# A Nanobody Against an SCP2 Domain-Containing Protein

The most distinctive residue of this site is a lysine. It stands at the end of a strand, beside a glycine and an isoleucine, and offers a binder a positive charge at the edge of a mostly apolar patch. The target is an SCP2 domain-containing protein from the Asgard group; SCP2 domains are best known for binding lipids. The binder is a nanobody, a single antibody domain that reaches its target mainly through three loops, CDR1, CDR2 and CDR3. Structures and outcomes alike are computed in silico, taken from a model's own judgement of the interface, and nothing here was measured.

Target sequence: MYWTLIDMIVNQSGDFIGTLLAEVFRRELLSDRKREKVKKWRISLLLDTDYYPVSINFNNGISIKKGIIKDPDITMTTSMQTIIDITKGKISAFQALRKGELKIKGILRHPLAAIRLYRFMIPALGG

Starting nanobody: DVQLQASGGGSVQAGGSLRLSCVASQNILRFDLMGWYRQVPGSQRERVALIDGDNTLYAGSVEGRFTISRDNAKNSIYLQMNNLKPEDSAVYYCRAFNDNDYWGQGTQVTVSS

Predicted structure:
Amino acid sequence: MYWTLIDMIVNQSGDFIGTLLAEVFRRELLSDRKREKVKKWRISLLLDTDYYPVSINFNNGISIKKGIIKDPDITMTTSMQTIIDITKGKISAFQALRKGELKIKGILRHPLAAIRLYRFMIPALGG
Amino acid sequence: DVQLQASGGGSVQAGGSLRLSCVASQNILRFDLMGWYRQVPGSQRERVALIDGDNTLYAGSVEGRFTISRDNAKNSIYLQMNNLKPEDSAVYYCRAFNDNDYWGQGTQVTVSS
Repeated sequence: MYWTLIDMIVNQSGDFIGTLLAEVFRRELLSDRKREKVKKWRISLLLDTDYYPVSINFNNGISIKKGIIKDPDITMTTSMQTIIDITKGKISAFQALRKGELKIKGILRHPLAAIRLYRFMIPALGG
Repeated sequence: DVQLQASGGGSVQAGGSLRLSCVASQNILRFDLMGWYRQVPGSQRERVALIDGDNTLYAGSVEGRFTISRDNAKNSIYLQMNNLKPEDSAVYYCRAFNDNDYWGQGTQVTVSS
């Protein structure tokens, strides 16, 4: 079991969305290859949901905090219902993007960050 | 327990201004987030503005016209609403959030054309 090491890489504040995201991210980081790749990322992400916003900082690990981060590299806008539908397998994250139920800002200014987050978040959310 | 008292609503003509106030019964530094939401009958409540320390987040429909602020000494947040439009007519609710989610009773804003 490698949960203790991965818990040290993914930090969160114990709130509902943070706990959900941490469990999803930790599962993806069971892969040694992904873990070493992600630890090199320097990306700020604002997840703007209808419940409350969450800030996710990729900086030698993943830090998840409820609240607003100033000038994020990428902003993702969605609803809790869309997050639930994706995690239940009702729709994919790609389908949510096509339908406008998930929106991404910052692609033009930070295209590499957007690609990295998309490829990481799609498998992590069950897609 | 936490109580939020919203005030400052009223009726104005399109293009006018209003300032909403929300007073908390406890020190607002204890909350992670505070903000304003609005709701028209038959619609879901929508986020208008949030404040987290010095960071703010606005709905696209109000950005540039509305300004959220806070006064820690008065345990209050405010929403300055300028260039009001009939579409801004709604009941406005104050929200404070930490491990718990607290809502005020609402204040009516009516903008006539």

Residues are numbered sequentially along each chain, not by an antibody scheme. The lysine is target K66, and its neighbors are G67 and I68. A second target loop, D50 to P53, adds two tyrosines and a proline. In the starting model, binder D32 (CDR1) and D99 (CDR3) both formed salt bridges with K66. Binder L33, L50 and L57 covered P53, with L33 and L57 also reaching I68. D52 and N55 in CDR2 hydrogen-bonded to the backbone of I68, R95 did the same at Y51, and F97 lay against Y51 and Y52. In the framework, R47 paired with target D48.

Each mutant below was built on the best design so far. A mutant that was a better predicted binder replaced it; any other was set aside, edits and all.

1. The edit was N to D at position 98, in CDR3. N98 met the target through its own backbone, which hydrogen-bonded to K66. The mutant was a poorer predicted binder than the best design so far. D98 kept that backbone hydrogen bond, but the neighboring D99 lost its salt bridge with K66. The loss next door probably outweighed the contact that survived, and the new negative charge did not make up for it.

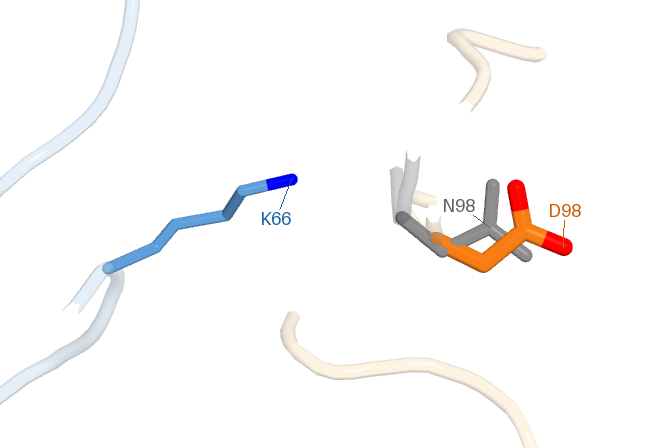
N98D, with the old side chain in gray, the new one in orange and target K66 in blue. Throughout, dashed lines are the polar contacts of just the one model drawn; the description keeps to bonds found in a majority of the models.

2. At position 95, also in CDR3, the edit was R to I. The arginine side chain hydrogen-bonded to the backbone of target Y51. Against the best design so far, this mutant was a poorer predicted binder. I95 made only slight contact with Y51. Binder Y37 took up a hydrogen bond to that same backbone and lay against Y51, and L33 came to rest on K66, yet D32 and D99 both lost their salt bridges with K66. Isoleucine has no polar group in its side chain to replace arginine's hydrogen bond, which probably contributed.

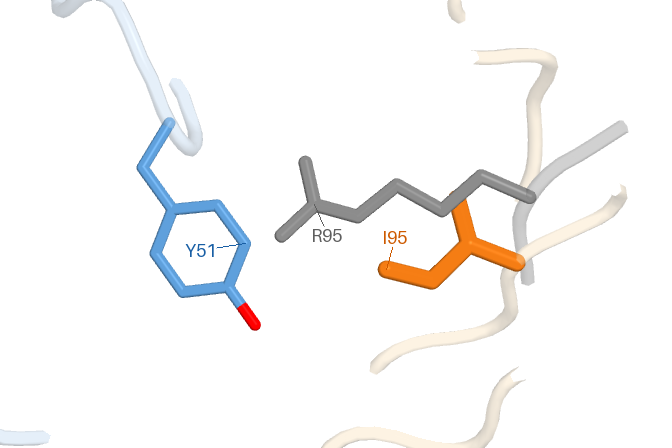
R95I beside target Y51.

3. Position 32, in CDR1, was changed from D to N. The aspartate lay against K66 and formed a salt bridge with it. The outcome was a poorer predicted binder. N32 kept only a marginal contact with K66, and D99 lost its salt bridge as well. Asparagine is close to aspartate in size but carries no charge, so the missing negative charge is the likely reason.

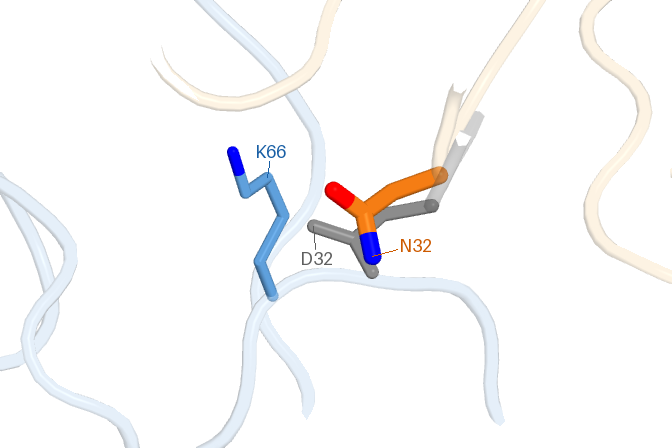
D32N beside target K66.

4. Three edits were made together: N to R at position 55 and L to Y at position 57, both in CDR2, and D to E at position 99 in CDR3. N55 hydrogen-bonded to the backbone of I68 and rested on that residue, L57 covered P53 and I68, and D99 held K66 by a salt bridge. The mutant was a far poorer predicted binder. The model could not place any of the three new side chains with confidence, so there are no new contacts to read. Nor can the drop be assigned to one edit.

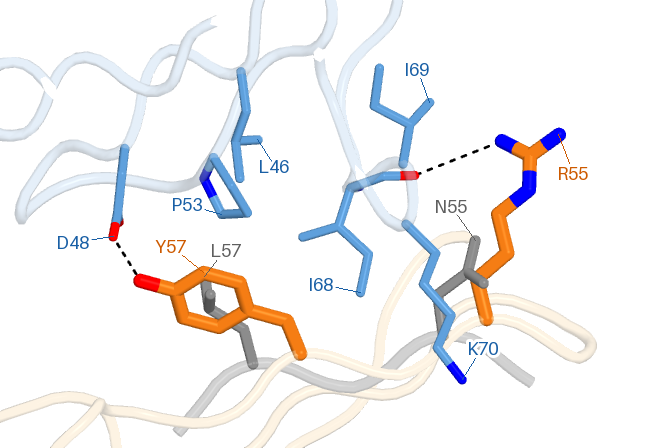
N55R and L57Y, with target residues L46, D48, P53, I68, I69 and K70.

5. The edit was L to V at position 50, in CDR2, where the leucine lay against target P53. Predicted binding was poorer than that of the best design so far. V50 had only a slight contact with I68 in place of the one with P53, and binder L33 no longer covered I68. Valine is just as apolar as leucine but smaller, so the likely fault is lost reach rather than a change in chemistry.

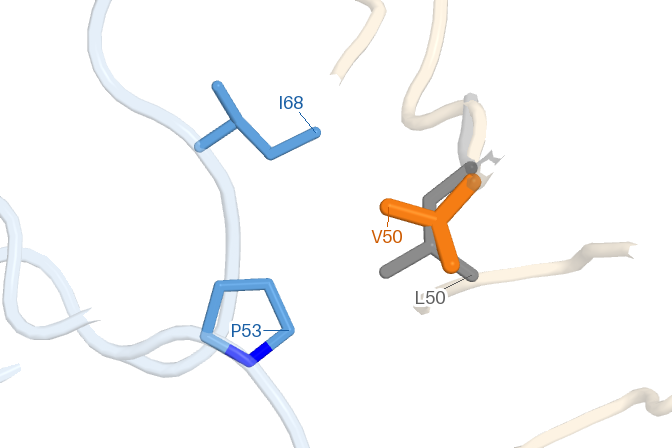
L50V, with target residues P53 and I68.

6. Position 52, in CDR2, went from D to H. The aspartate hydrogen-bonded to the backbone of I68 and lay against that residue. This mutant was a far poorer predicted binder. H52 had no reliable position in the model, so the contacts cannot explain the result. One plausible reason is the loss of aspartate's negative charge near K66.

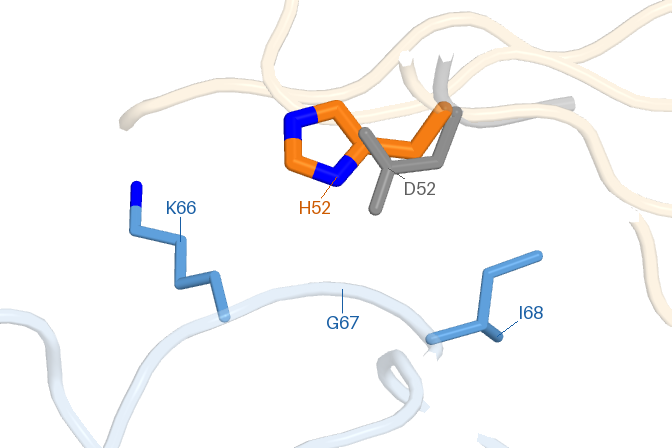
D52H, with target residues K66, G67 and I68.

7. This mutant combined D to Q at position 32, N to K at position 55 and R to W at position 95. D32 had its salt bridge and packing contact with K66, N55 its hydrogen bond and packing at I68, and R95 its hydrogen bond to the backbone of Y51. Together, the edits gave a poorer predicted binder. Q32 still lay against K66, but without a salt bridge. K55 kept the hydrogen bond to I68 and spread over I68, I69 and K70, while W95 moved onto Y52 and binder Y37 gained a hydrogen bond to the backbone of Y51. The lost charge at position 32 may have counted for more than the added contacts, though the three edits cannot be separated.

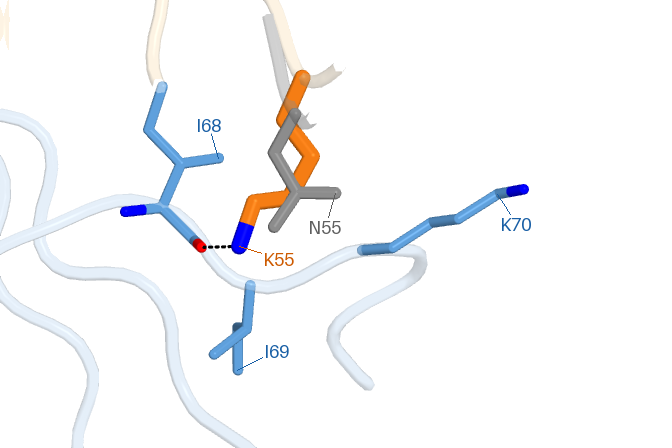
N55K, with target residues I68, I69 and K70.

8. At position 55 the edit was N to V. The asparagine hydrogen-bonded to the backbone of I68 and rested against it. The mutant fell far below the best design so far as a predicted binder. V55 was not placed with confidence, which leaves no contacts to compare. Valine's side chain cannot form a hydrogen bond, and that is the likeliest reason.

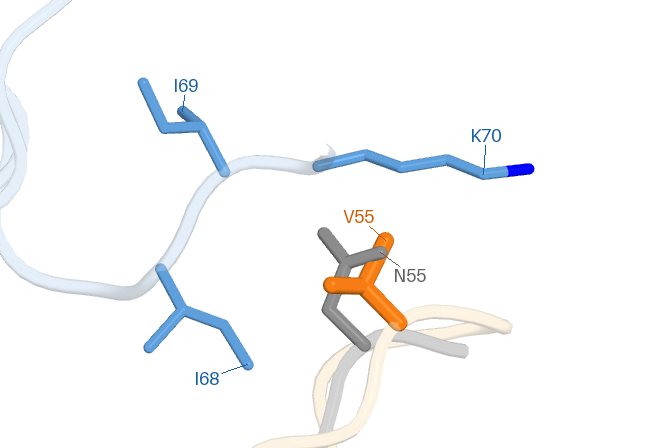
N55V, with target residues I68, I69 and K70.

9. The edit was N to L at position 98, whose backbone hydrogen-bonded to K66. A poorer predicted binder resulted. L98 kept the backbone hydrogen bond and binder L33 gained contact with K66, but D99 again lost its salt bridge. As with aspartate at this position, the likely cost was the disturbance to the neighboring residue.

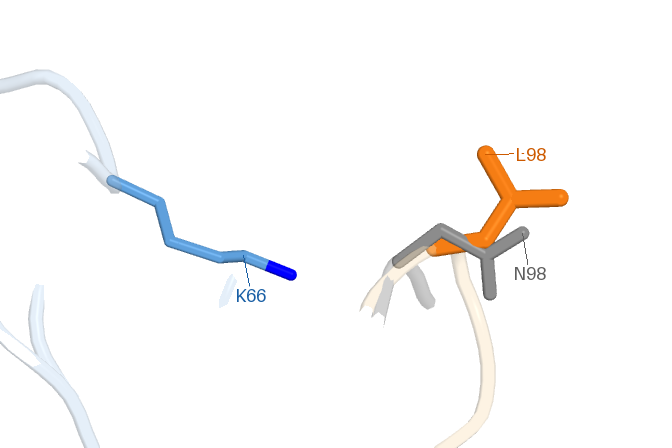
N98L beside target K66.

10. Position 55 was changed from N to S, where asparagine had both its hydrogen bond to the backbone of I68 and its packing against that residue. This, too, was a poorer predicted binder, though the drop was smaller than with valine. S55 still lay against I68 but no longer hydrogen-bonded to it. Serine is polar but shorter, so it may not have reached far enough.

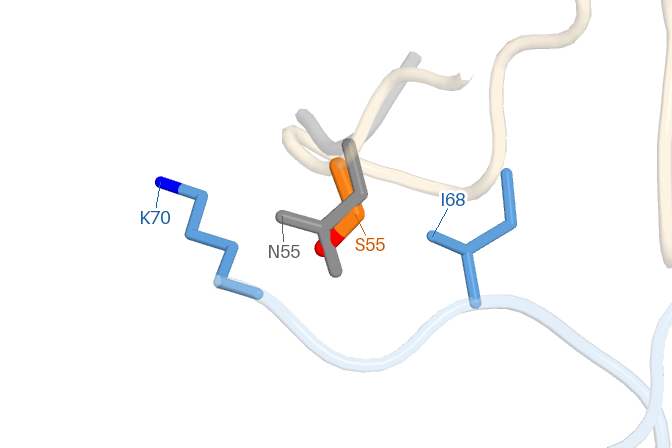
N55S, with target residues I68 and K70.

11. The edit was L to K at position 57, in CDR2, where the leucine covered P53 and I68. The mutant was a far poorer predicted binder. K57 could not be placed reliably. The probable reason is a positive charge introduced where an apolar side chain had been lying on apolar target residues.

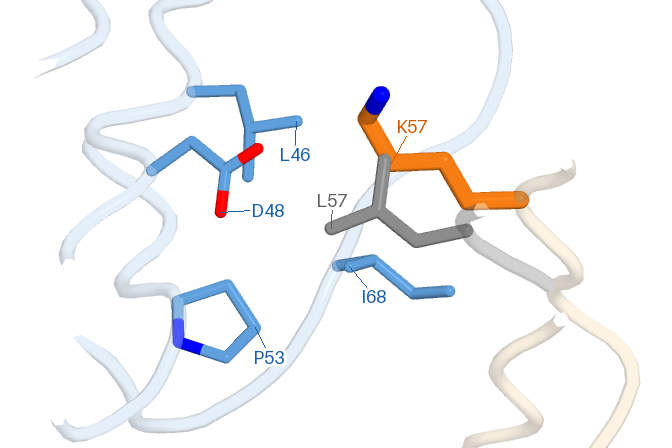
L57K, with target residues L46, D48, P53 and I68.

12. At position 55 the edit was N to I, again replacing the residue that hydrogen-bonded to the backbone of I68 and lay against it. Predicted binding was far poorer. The model gave I55 no dependable position. Isoleucine is larger than valine but equally unable to hydrogen-bond through its side chain, so the extra bulk evidently did not make up for the lost polarity.

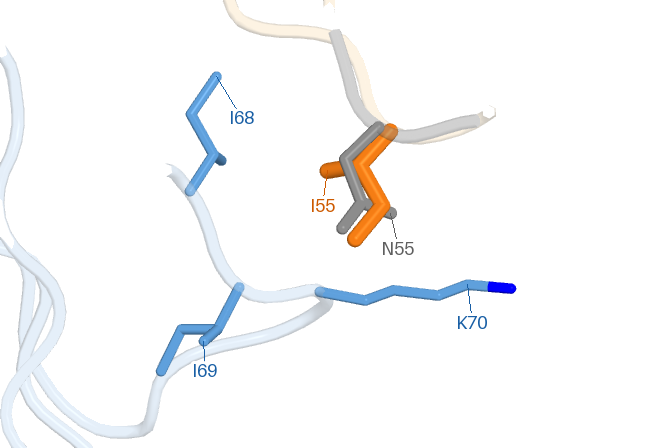
N55I, with target residues I68, I69 and K70.

13. Position 98 went from N to W, with the backbone hydrogen bond to K66 as the original contact. The mutant was a far poorer predicted binder. W98 kept that hydrogen bond and D99 lost its salt bridge, the same pattern seen with aspartate. The contacts therefore do not explain why the fall was steeper; the much greater bulk of tryptophan may be the reason.

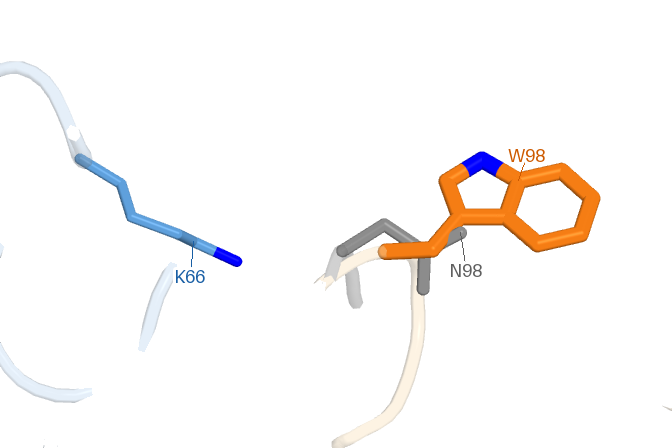
N98W beside target K66.

14. At the same position, the edit was N to Q, starting from the same backbone hydrogen bond to K66. The result was a poorer predicted binder. Q98 kept only a faint contact with K66, and D99 lost its salt bridge, although L33 gained contact with the lysine. Glutamine is as polar as asparagine but longer, so even a modest increase in size seems to have been unwelcome here.

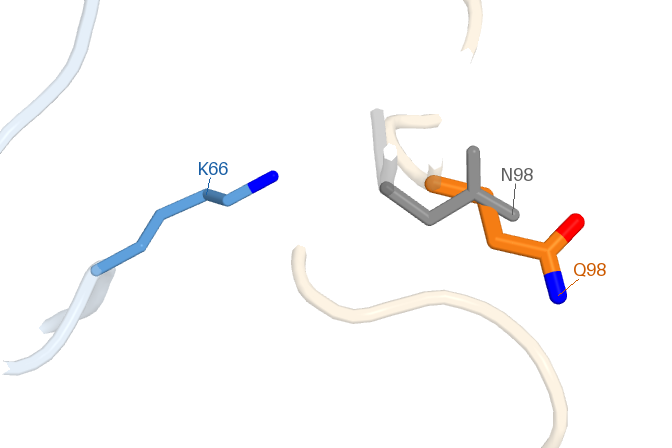
N98Q beside target K66.

15. Three edits were combined: N to Y at position 55, R to I at position 95 and N to D at position 98. The original residues supplied, in turn, a hydrogen bond and packing at I68, a hydrogen bond to the backbone of Y51, and a backbone hydrogen bond to K66. This was a far poorer predicted binder. Y55 lay against I68 and K70 without the hydrogen bond, I95 had no lasting contact with the target, and D98 kept its backbone bond. Y37 gained contacts with Y51, and R47 a hydrogen bond to the backbone of T49, but D32 and D99 lost their salt bridges with K66. Losing both charge pairs probably hurt, though no single edit can be blamed.

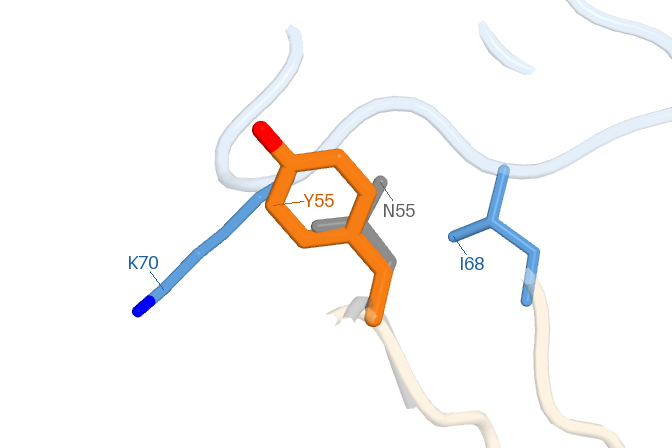
N55Y, with target residues I68 and K70.

16. The edit was D to N at position 101, near the end of CDR3, where the aspartate had only a slight contact with target Y51. The mutant was a poorer predicted binder. N101 had no stable contact with the target, and binder L57 came away from P53. These changes are too small to explain the result fully. The lost negative charge may matter within the binder itself, but the contacts do not show it.

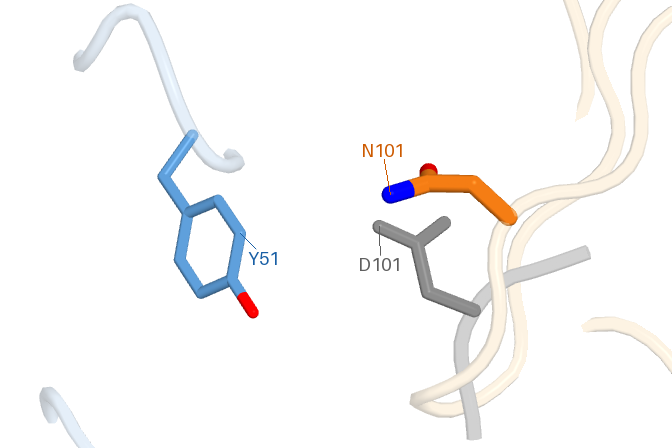
D101N beside target Y51.

17. Three CDR2 edits were made at once: L to G at position 50, D to S at position 52 and L to M at position 57. L50 covered P53, D52 hydrogen-bonded to the backbone of I68 and lay against it, and L57 rested on P53 and I68. The mutant was a far poorer predicted binder. None of the new side chains had a trustworthy position. Glycine removes a whole apolar side chain and serine removes a charge, so either could have contributed, but the edits cannot be told apart.

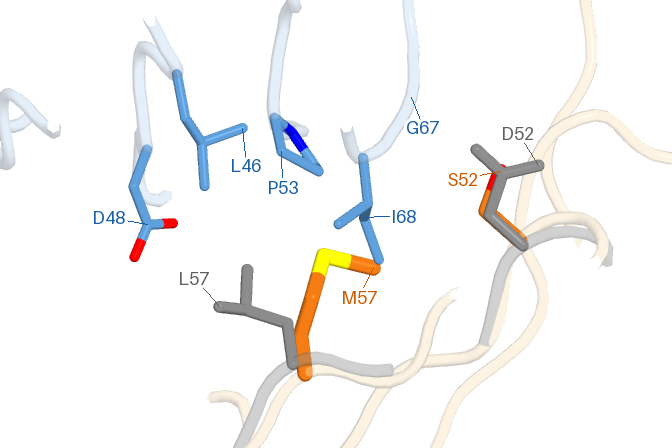
L57M and D52S laid onto the earlier design's pose, with target residues L46, D48, P53, G67 and I68.

18. The edits were L to Y at position 50, D to E at position 52 and F to Y at position 97. L50 lay against P53, D52 hydrogen-bonded to and packed against I68, and F97 covered Y51 and Y52. The mutant was a better predicted binder and became the best design so far, with all three edits carried forward. Y50 hydrogen-bonded to the backbone of T49, D50 and Y51 and lay against Y52 and P53. E52 kept the hydrogen bond to I68 and rested on G67, and Y97 held the same two tyrosines as before. Y37 gained a hydrogen bond to the backbone of D50, and L57 reached L46. L33 exchanged I68 for Y52, and D32 kept only its salt bridge with K66. Most of the new contacts came from Y50, whose ring and polar group suit this loop, but the gain belongs to the three edits together.

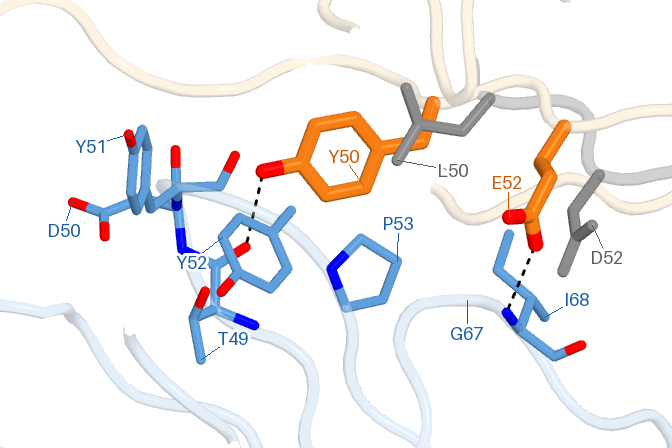
L50Y and D52E, with target residues T49, D50, Y51, Y52, P53, G67 and I68.

19. On this new background, position 32 was changed from D to E. The aspartate formed a salt bridge with K66. The mutant was a better predicted binder again, and the edit was kept. E32 formed the same salt bridge, so the listed contacts do not account for the gain. Glutamate has the same charge on a longer side chain, which may let it reach the lysine more comfortably.

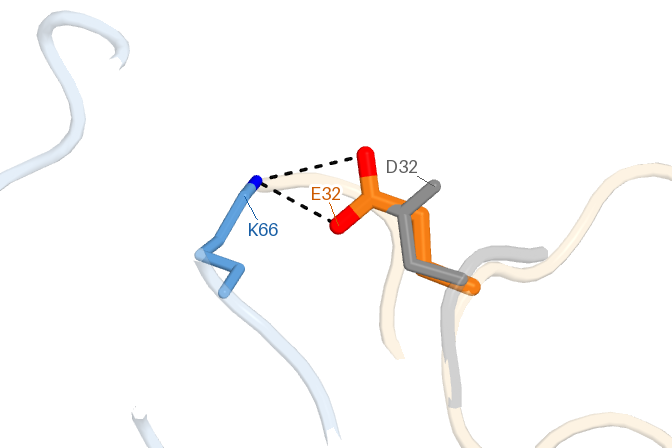
D32E beside target K66.

The best design overall was this last one, carrying L50Y, D52E, F97Y and D32E. It was a better predicted binder than the starting nanobody, with moderate confidence in its modelled interface.

Final design: DVQLQASGGGSVQAGGSLRLSCVASQNILRFELMGWYRQVPGSQRERVAYIEGDNTLYAGSVEGRFTISRDNAKNSIYLQMNNLKPEDSAVYYCRAYNDNDYWGQGTQVTVSS

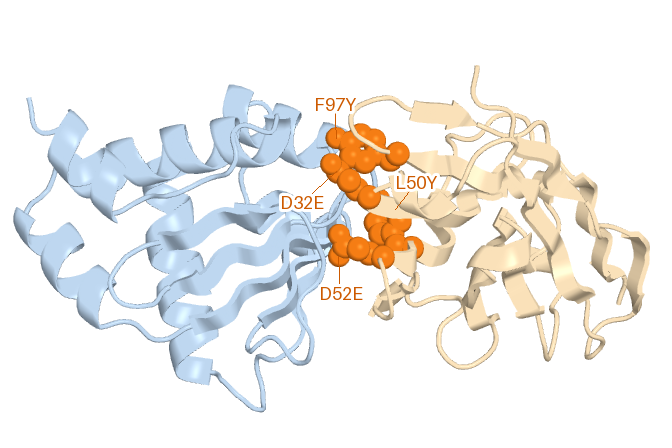
The whole final complex, with the target in pale blue, the binder in pale orange and the side chains that differ from the start as orange spheres.

What does this target want from a binder? Around K66, the predictions favor negative charge. At position 32 glutamate did best, while asparagine, and glutamine in a combination, did worse. D99 also pairs with K66 in the final model; its only replacement, glutamate, was tried among other edits and remains unresolved. Position 98 favors asparagine, since every single replacement was poorer and cost D99 its salt bridge.

Along I68, position 55 favors asparagine, which is polar and long enough to hydrogen-bond to the backbone. Serine was poorer, and valine and isoleucine far poorer; lysine kept the contacts, but only within a poorer combination. Position 52 favors an acid: histidine was far poorer, and glutamate belonged to the combination that improved the design. Position 57 favors leucine over lysine, with tyrosine and methionine tested only in mixtures.

On the loop from D50 to P53, position 50 favors a side chain large enough to cover P53. Valine was poorer, and tyrosine appeared in the improved combination. Position 97 suits an aromatic residue, though only phenylalanine and tyrosine were tried. R95 is favored over isoleucine for its hydrogen bond to Y51, and D101 over asparagine for reasons the contacts leave open. The final model also pairs R47 with D48 and E63 with K105, but neither binder residue was tested.

The predictions advise against removing the acid at position 32, placing a positive charge at position 57, putting purely apolar side chains at position 55, and adding bulk at position 98.